# Exploring a nanobody interface with a phage protein

The target, a phage protein or one domain of it: MTLPENYRRVLNLIKVGADNPITGAEISLILKLEERSVQSIISSLITRYNVPIIGIRHGFNRGYFIPANKEELLGGAKAFYNQVQKEQERLSVLLNADLTSYKELLKGG

The starting binder, a 115-residue nanobody: QVQLVESGGALVQPGGSLRLSCAASGFTFGNAVFRWYRQAPGKEREWVAGMSARTGISSYEDSVKGRFTISRDDARNTVYLQMNSLKPEDTAVYYCNVDWDDDYWGQGTQVTVSS

This is the structural model for those sequences.
Amino acid sequence: MTLPENYRRVLNLIKVGADNPITGAEISLILKLEERSVQSIISSLITRYNVPIIGIRHGFNRGYFIPANKEELLGGAKAFYNQVQKEQERLSVLLNADLTSYKELLKGG
Amino acid sequence: QVQLVESGGALVQPGGSLRLSCAASGFTFGNAVFRWYRQAPGKEREWVAGMSARTGISSYEDSVKGRFTISRDDARNTVYLQMNSLKPEDTAVYYCNVDWDDDYWGQGTQVTVSS
């Protein structure tokens, strides 16, 4: 597996641990790459190269890091994880639903 | 709400010095990234310098490296651009930019380097 030069340069700046974040803007400053390019590279590192990069958008610890353990991984992905759980609940309802039972809820009205 | 107000732009002779200020309000500096951009008439806006508040890392466009220095005063929530050895090519409107939770821009201040 071979990374393009700029992908390697970006990945080298992303540290392990939630206490060591680096923002896209900071990476852009160091490497003199446009922020859009940095964002695109990070997206590809995640989706094409399976690098476990967590991005925190707000707060003192905003920025990118590689989780040091599962607690950091799940904490960083909590909002997305909760969304996936809600979608799984909806799917379960649909897969188990009777196609006509909902009509009882419309009676009386 | 975030507000940025640039000041310090002036007419100066080649070789002169000037310090631009960017007074910020509506956030604390903590983890923001500060940048200066400039735009000469008829040209695209170009990046000049930047600084991470969290790490203190700064970076400069090659043509200004060694002549310009970005700095900050946390007590006054102000970012500075010290410009030395000014050249006619530095003539532009200079803009302050802050990357915090979104991109924020000031209105710009005019710097003119002319004999």

The site spans the target's helical residues A25, E26, L29, I30 and E35 and its loop residues P21 to T23, K32 and R57 to R62. Numbering is sequential along each chain, so it does not follow an antibody scheme. All structures and outcomes here are computed, and none has been checked by experiment. Each trial places replacements in the best binder so far, called the baseline.

## The binding loops and the target's helices

Q: What does I to S at position 57 do?

A: It is predicted to be damaging. The binder's I57, in CDR2, rests against the target's I30, and with serine the complex cannot be placed reliably. A small polar side chain probably makes a poor substitute in this hydrophobic contact.

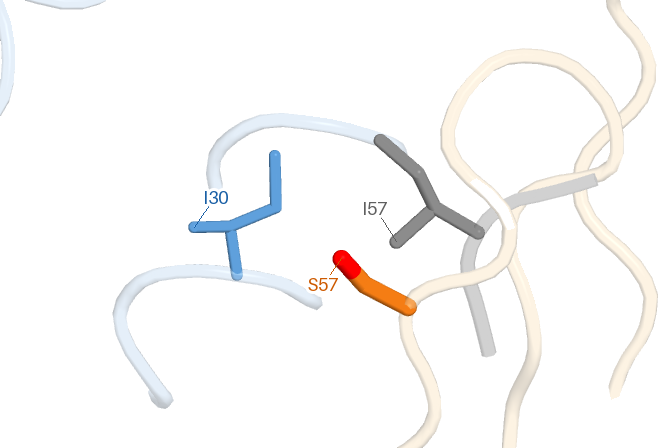
I to S at binder position 57 beside target I30, with the old side chain gray, the new one orange and target residues blue. Here and below, any dashes link polar atoms that lie close in one sampled model; some don't hold up in repeat predictions, and the text doesn't count them.

Q: What about M to F at position 51 with D to R at position 99?

A: The prediction is damaging. The binder's M51 only grazes target L29, while D99, in CDR3, lies against target A25 and forms a backbone hydrogen bond with target R62. Arginine could relieve repulsion from target E35, but it might also crowd or repel R62. The variant has no dependable pose, and either replacement could be responsible.

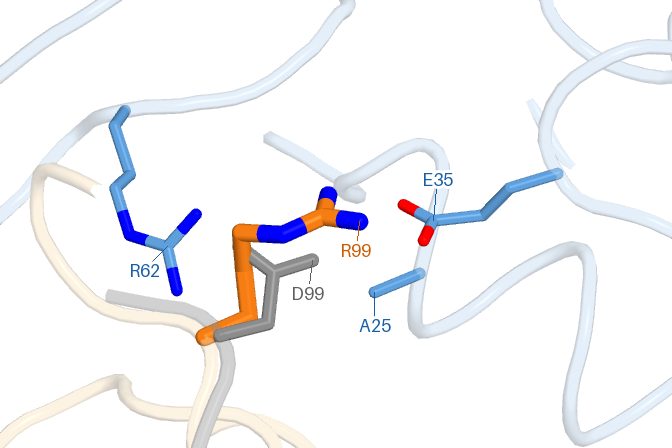
D to R at position 99, overlaid on the baseline pose, with target A25, E35 and R62.

Q: How does A to L at position 53 fare?

A: On this baseline it is predicted to be damaging, and the binding arrangement becomes uncertain. The binder's A53, in CDR2, makes no lasting contact with the target, so the contacts do not explain the result.

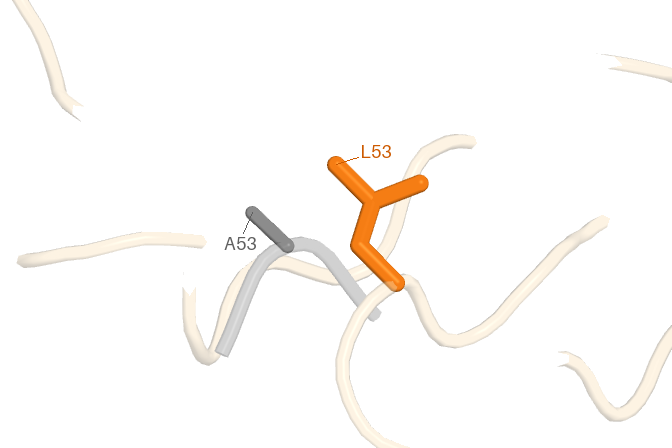
A to L at position 53, with no target residue near enough to draw.

Q: What follows from A to L at position 32 with R to E at position 35?

A: A damaging effect is predicted. In CDR1, the binder's A32 brushes target R62, and its R35 forms a salt bridge with target E35. No reliable pose remains. Putting an acid opposite an acid is a plausible cause, although the leucine may contribute.

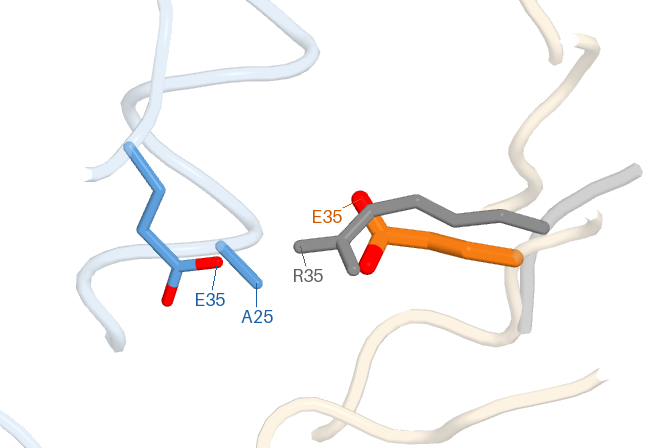
R to E at binder position 35, with target A25 and E35.

Q: And R to L at position 35 with R to I at position 54?

A: These too are predicted to be damaging, leaving the pose unresolved. The binder's R35 pairs with target E35. Its R54, in CDR2, pairs with target E26 and hydrogen-bonds to the backbone of target F60 and R62. Hydrophobic side chains can do none of this, which may explain the loss.

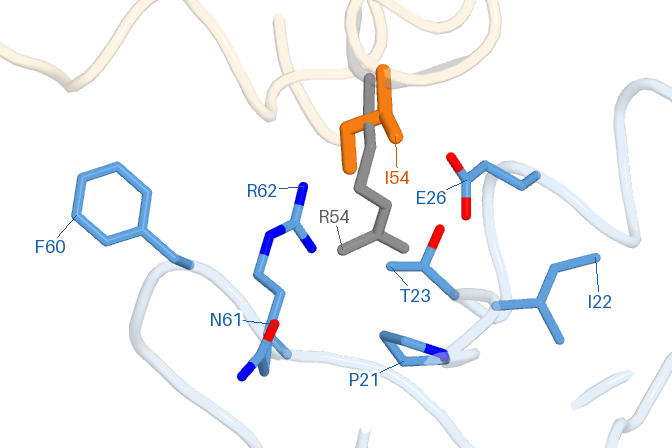
R to I at position 54, overlaid on the baseline pose, with target residues including E26, F60 and R62.

Q: What happens with S to N at position 52 and I to L at position 57?

A: The pair is predicted to be damaging. The binder's S52 sits against target E26 and hydrogen-bonds to it, while I57 meets target I30. Both replacements keep the general chemistry, yet the model finds no convincing pose, suggesting that shape matters at one or both positions.

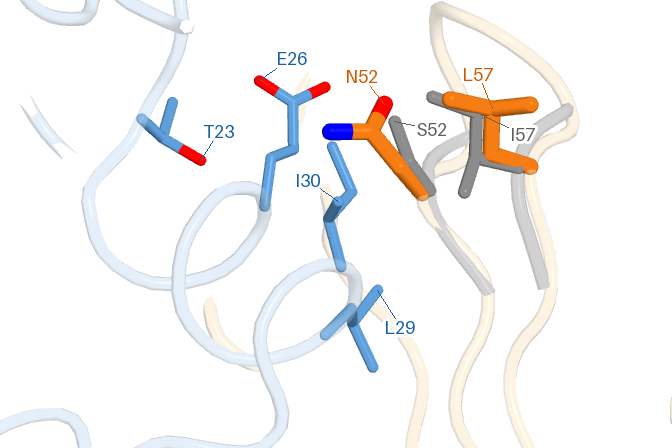
S to N at position 52 and I to L at position 57, overlaid on the baseline pose, with target T23, E26, L29 and I30.

## Around the target's loops and E26

Q: What comes of A to P at position 32 with S to A at position 58?

A: The outcome is predicted to be damaging, with no settled pose. The binder's A32 hardly reaches target R62, and its S58 has no stable target contact. Proline may distort CDR1, but the contacts offer little explanation.

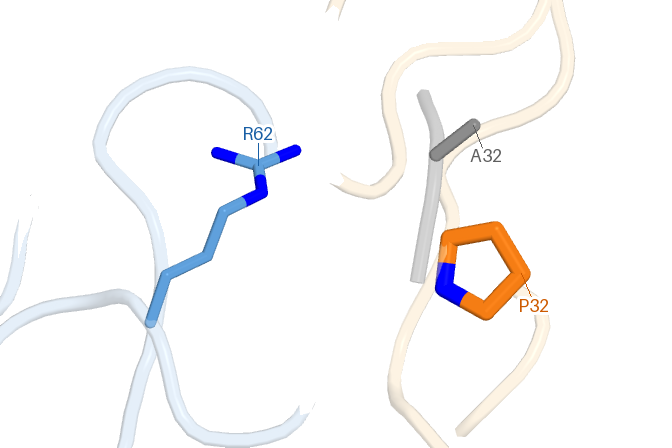
A to P at position 32, beside target R62.

Q: What about G to S at position 30, T to L at position 55 and D to E at position 101?

A: Together they are predicted to be advantageous, and they join the baseline. The binder's T55 only skimmed target E26, whereas L55 lies against both I22 and E26. Its D101 scarcely reached target R57 and H58, whereas E101 rests on H58 and hydrogen-bonds to it and to the G59 backbone. Longer side chains seem to close these gaps, though no replacement can be credited separately.

The binder's S30 now brushes target F60, where glycine had no steady contact. Elsewhere, framework W47 gains packing on target L29, and the binder's W100 loses its backbone hydrogen bond with target R62.

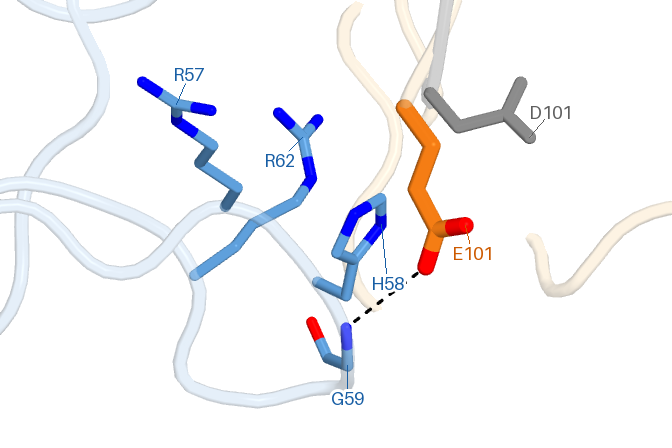
D to E at position 101, with target R57, H58, G59 and R62.

Q: What does S to G at position 52 do?

A: It is predicted to be severely damaging, and the pose becomes unreliable. Glycine removes the hydroxyl that the binder offers to target E26 and may also loosen CDR2. Since this replacement comes alone, it is direct evidence that the model favors serine here.

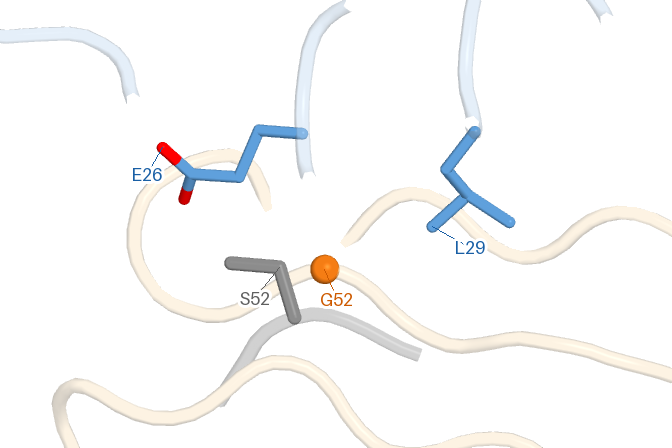
S to G at position 52, with target E26 and L29.

Q: How do A to G at position 32, V to L at position 33 and R to Y at position 35 fare?

A: The prediction is strongly damaging, with no trustworthy pose. The binder's A32 is marginal to the interface, but V33 fits against target A25, E26 and L29, where leucine may be too long. Tyrosine cannot reproduce the salt bridge from binder R35 to target E35. These effects cannot be separated.

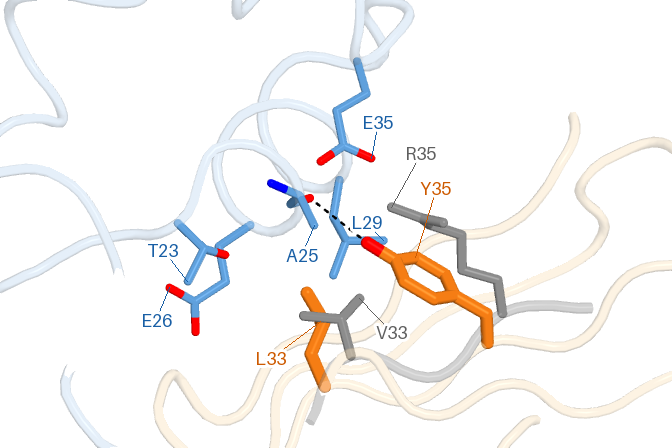
V to L at position 33 and R to Y at position 35, with target T23, A25, E26, L29 and E35.

Q: What follows from L to P at position 55?

A: A highly damaging effect is predicted, and the binder no longer docks convincingly. Its L55 covers target I22 and E26. Proline has less reach and restricts the backbone, so it may both give up that packing and bend CDR2.

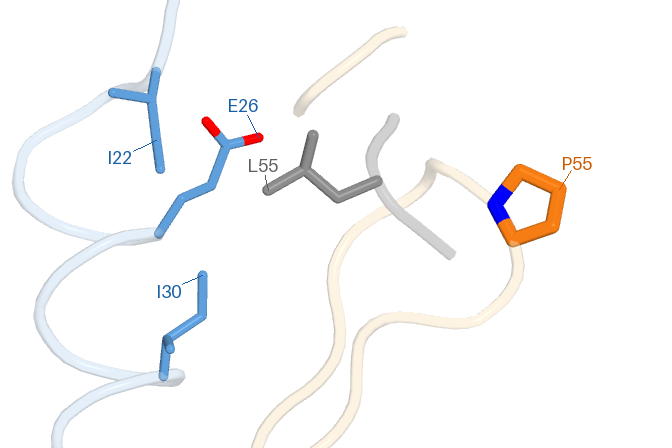
L to P at position 55, overlaid on the baseline pose, with target I22, E26 and I30.

Q: And A to V at position 32, S to A at position 52 and R to I at position 54?

A: This set is predicted to be severely damaging, leaving the pose in doubt. It removes the hydrogen bond from binder S52 and the salt bridge from binder R54, both to target E26, along with R54's bonds to the target backbone. Stripping the acid of these partners is a likely cause, though valine near target R62 may contribute.

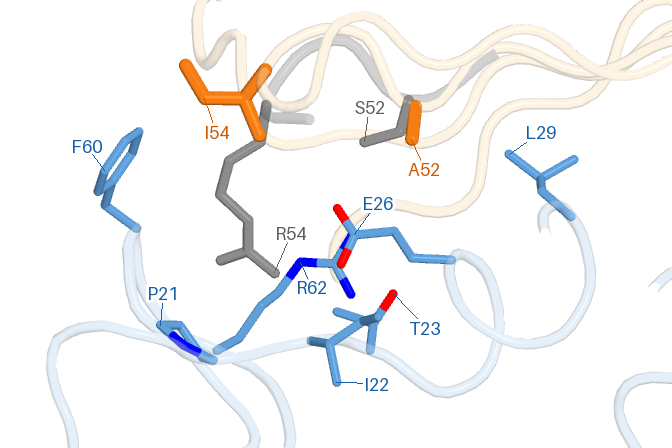
R to I at position 54 and S to A at position 52, overlaid on the baseline pose, with target residues including E26, F60 and R62.

## CDR1 and CDR2 near the target's F60 and L29

Q: What happens with N to D at position 31 and G to F at position 50?

A: They are predicted to be strongly damaging, and no clear pose emerges. The binder's N31 touches target F60, hydrogen-bonds to the G59 backbone and bonds through its own backbone to R62. Aspartate adds a charge there. The binder's G50 just reaches target L29, and a phenyl ring may not fit in its place. Either could be at fault.

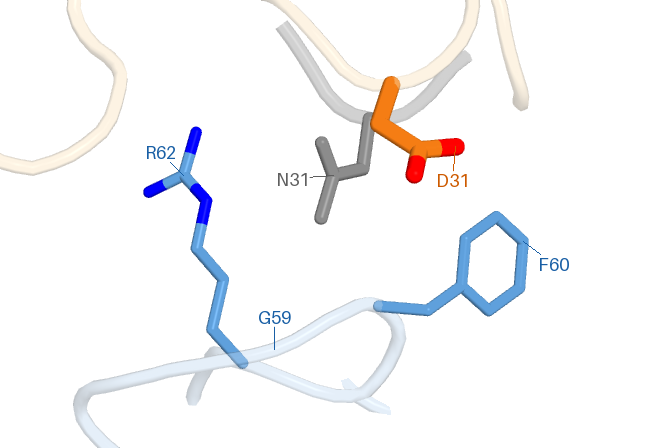
N to D at position 31, overlaid on the baseline pose, with target G59, F60 and R62.

Q: What about T to P at position 28 with N to G at position 31?

A: The pair is predicted to be advantageous and is carried forward. The binder's T28 had no lasting contact, but P28 sets its nonpolar ring against target F60. G31 gives up asparagine's contacts with target G59 and F60 while keeping the backbone hydrogen bond to R62. The binder's R54 also gains packing and a backbone hydrogen bond at target P21, and W100 settles against target G59. CDR1 may now fit the loop better, though the credit is shared.

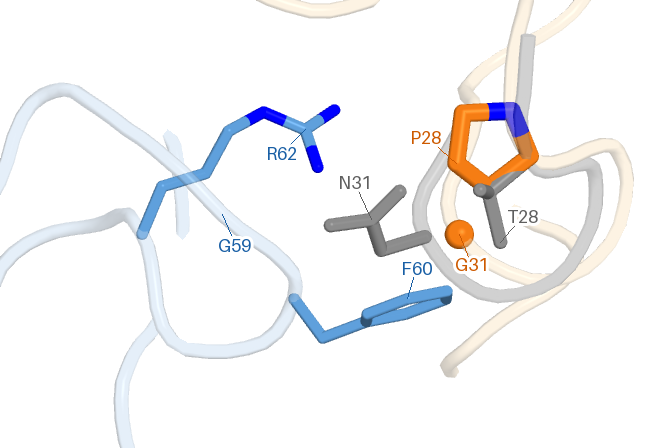
N to G at position 31 and T to P at position 28, with target G59, F60 and R62.

Q: What comes of S to R at position 52 with E to D at position 101?

A: The predicted effect is severely damaging, with no credible pose. Arginine complements target E26 in charge but may be too bulky for the space that serine occupies. Shortening the binder's E101 probably also weakens its contacts with target H58 and G59, although the starting design accommodates aspartate there.

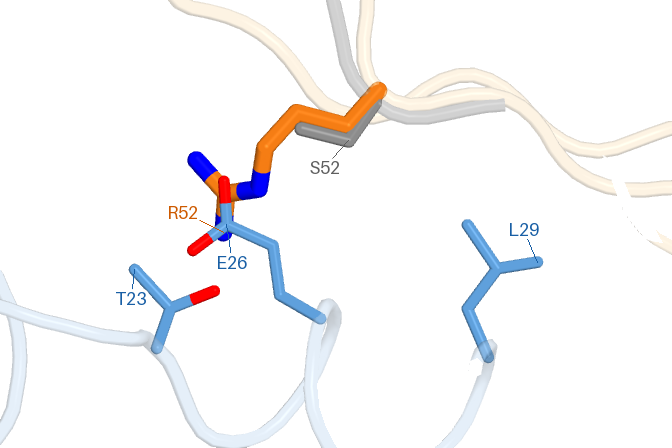
S to R at position 52, overlaid on the baseline pose, with target T23, E26 and L29.

Q: How does A to L at position 53 fare on the current baseline?

A: This time it is predicted to be advantageous, and it is kept. Neither alanine nor leucine at this binder position steadily touches the target, so the contacts give no explanation. The reversal suggests that its effect depends on the replacements adopted since the earlier trial.

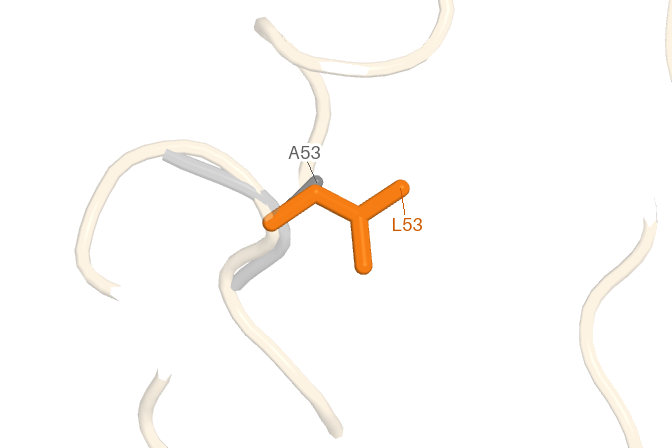
A to L at position 53, with no target residue close enough to show.

Q: What do A to I at position 32, V to A at position 33 and G to L at position 50 do?

A: They are predicted to be highly damaging, and the pose is undetermined. Shrinking the binder's V33 probably reduces packing on target A25 and E26. The binder's A32 and G50 lightly touch target R62 and L29 respectively, and larger side chains could crowd those spots. No single cause is isolated.

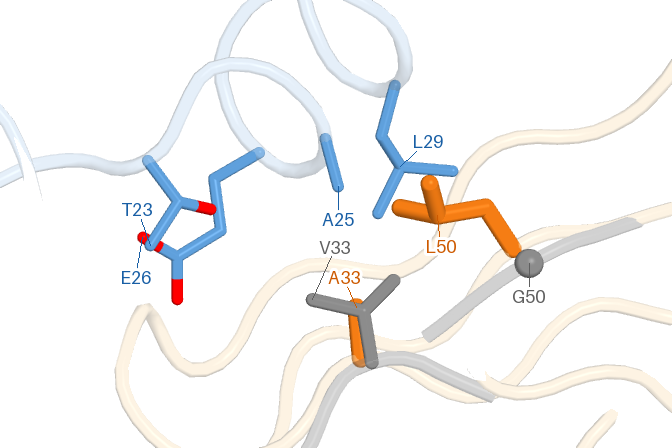
V to A at position 33 and G to L at position 50, overlaid on the baseline pose, with target T23, A25, E26 and L29.

## What this target wants from a binder

The best design carries P28, S30, G31, L53, L55 and E101. It is predicted to be far better than the start and has a confidently modelled interface.

Its sequence: QVQLVESGGALVQPGGSLRLSCAASGFPFSGAVFRWYRQAPGKEREWVAGMSLRLGISSYEDSVKGRFTISRDDARNTVYLQMNSLKPEDTAVYYCNVDWEDDYWGQGTQVTVSS

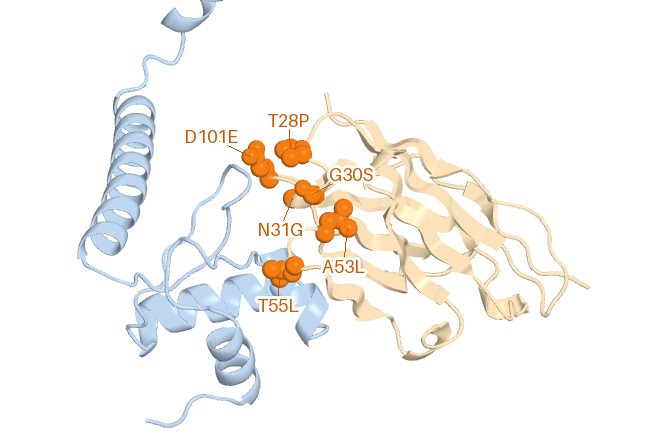
The final complex, with the target pale blue, the binder pale orange and side chains that differ from the start as orange spheres.

The predictions favor complementary partners for the target's charges. The binder's small hydroxyl at S52 and long, basic R54 serve target E26, while binder R35 pairs with target E35 and binder D62 with target K32.

They also favor closely fitted nonpolar side chains: binder V33 on target A25 and E26, W47 on L29, L55 on I22 and I57 on I30. Along the target's H58 to R62 loop, the preferred design uses the backbone of G31, an aromatic W100 and acids at 99 and 101, with D99 forming a salt bridge to target R62 and E101 reaching H58.

The clearest things to avoid, each predicted to be damaging alone, are glycine at binder position 52, proline at 55 and serine at 57. Removing the arginines at 35 or 54, enlarging G50 and replacing A32 or V33 are disfavored too, but only on the evidence of combined replacements. Leucine at 53 is favored only on the later baseline, so a replacement is worth reassessing when the rest of the binder changes.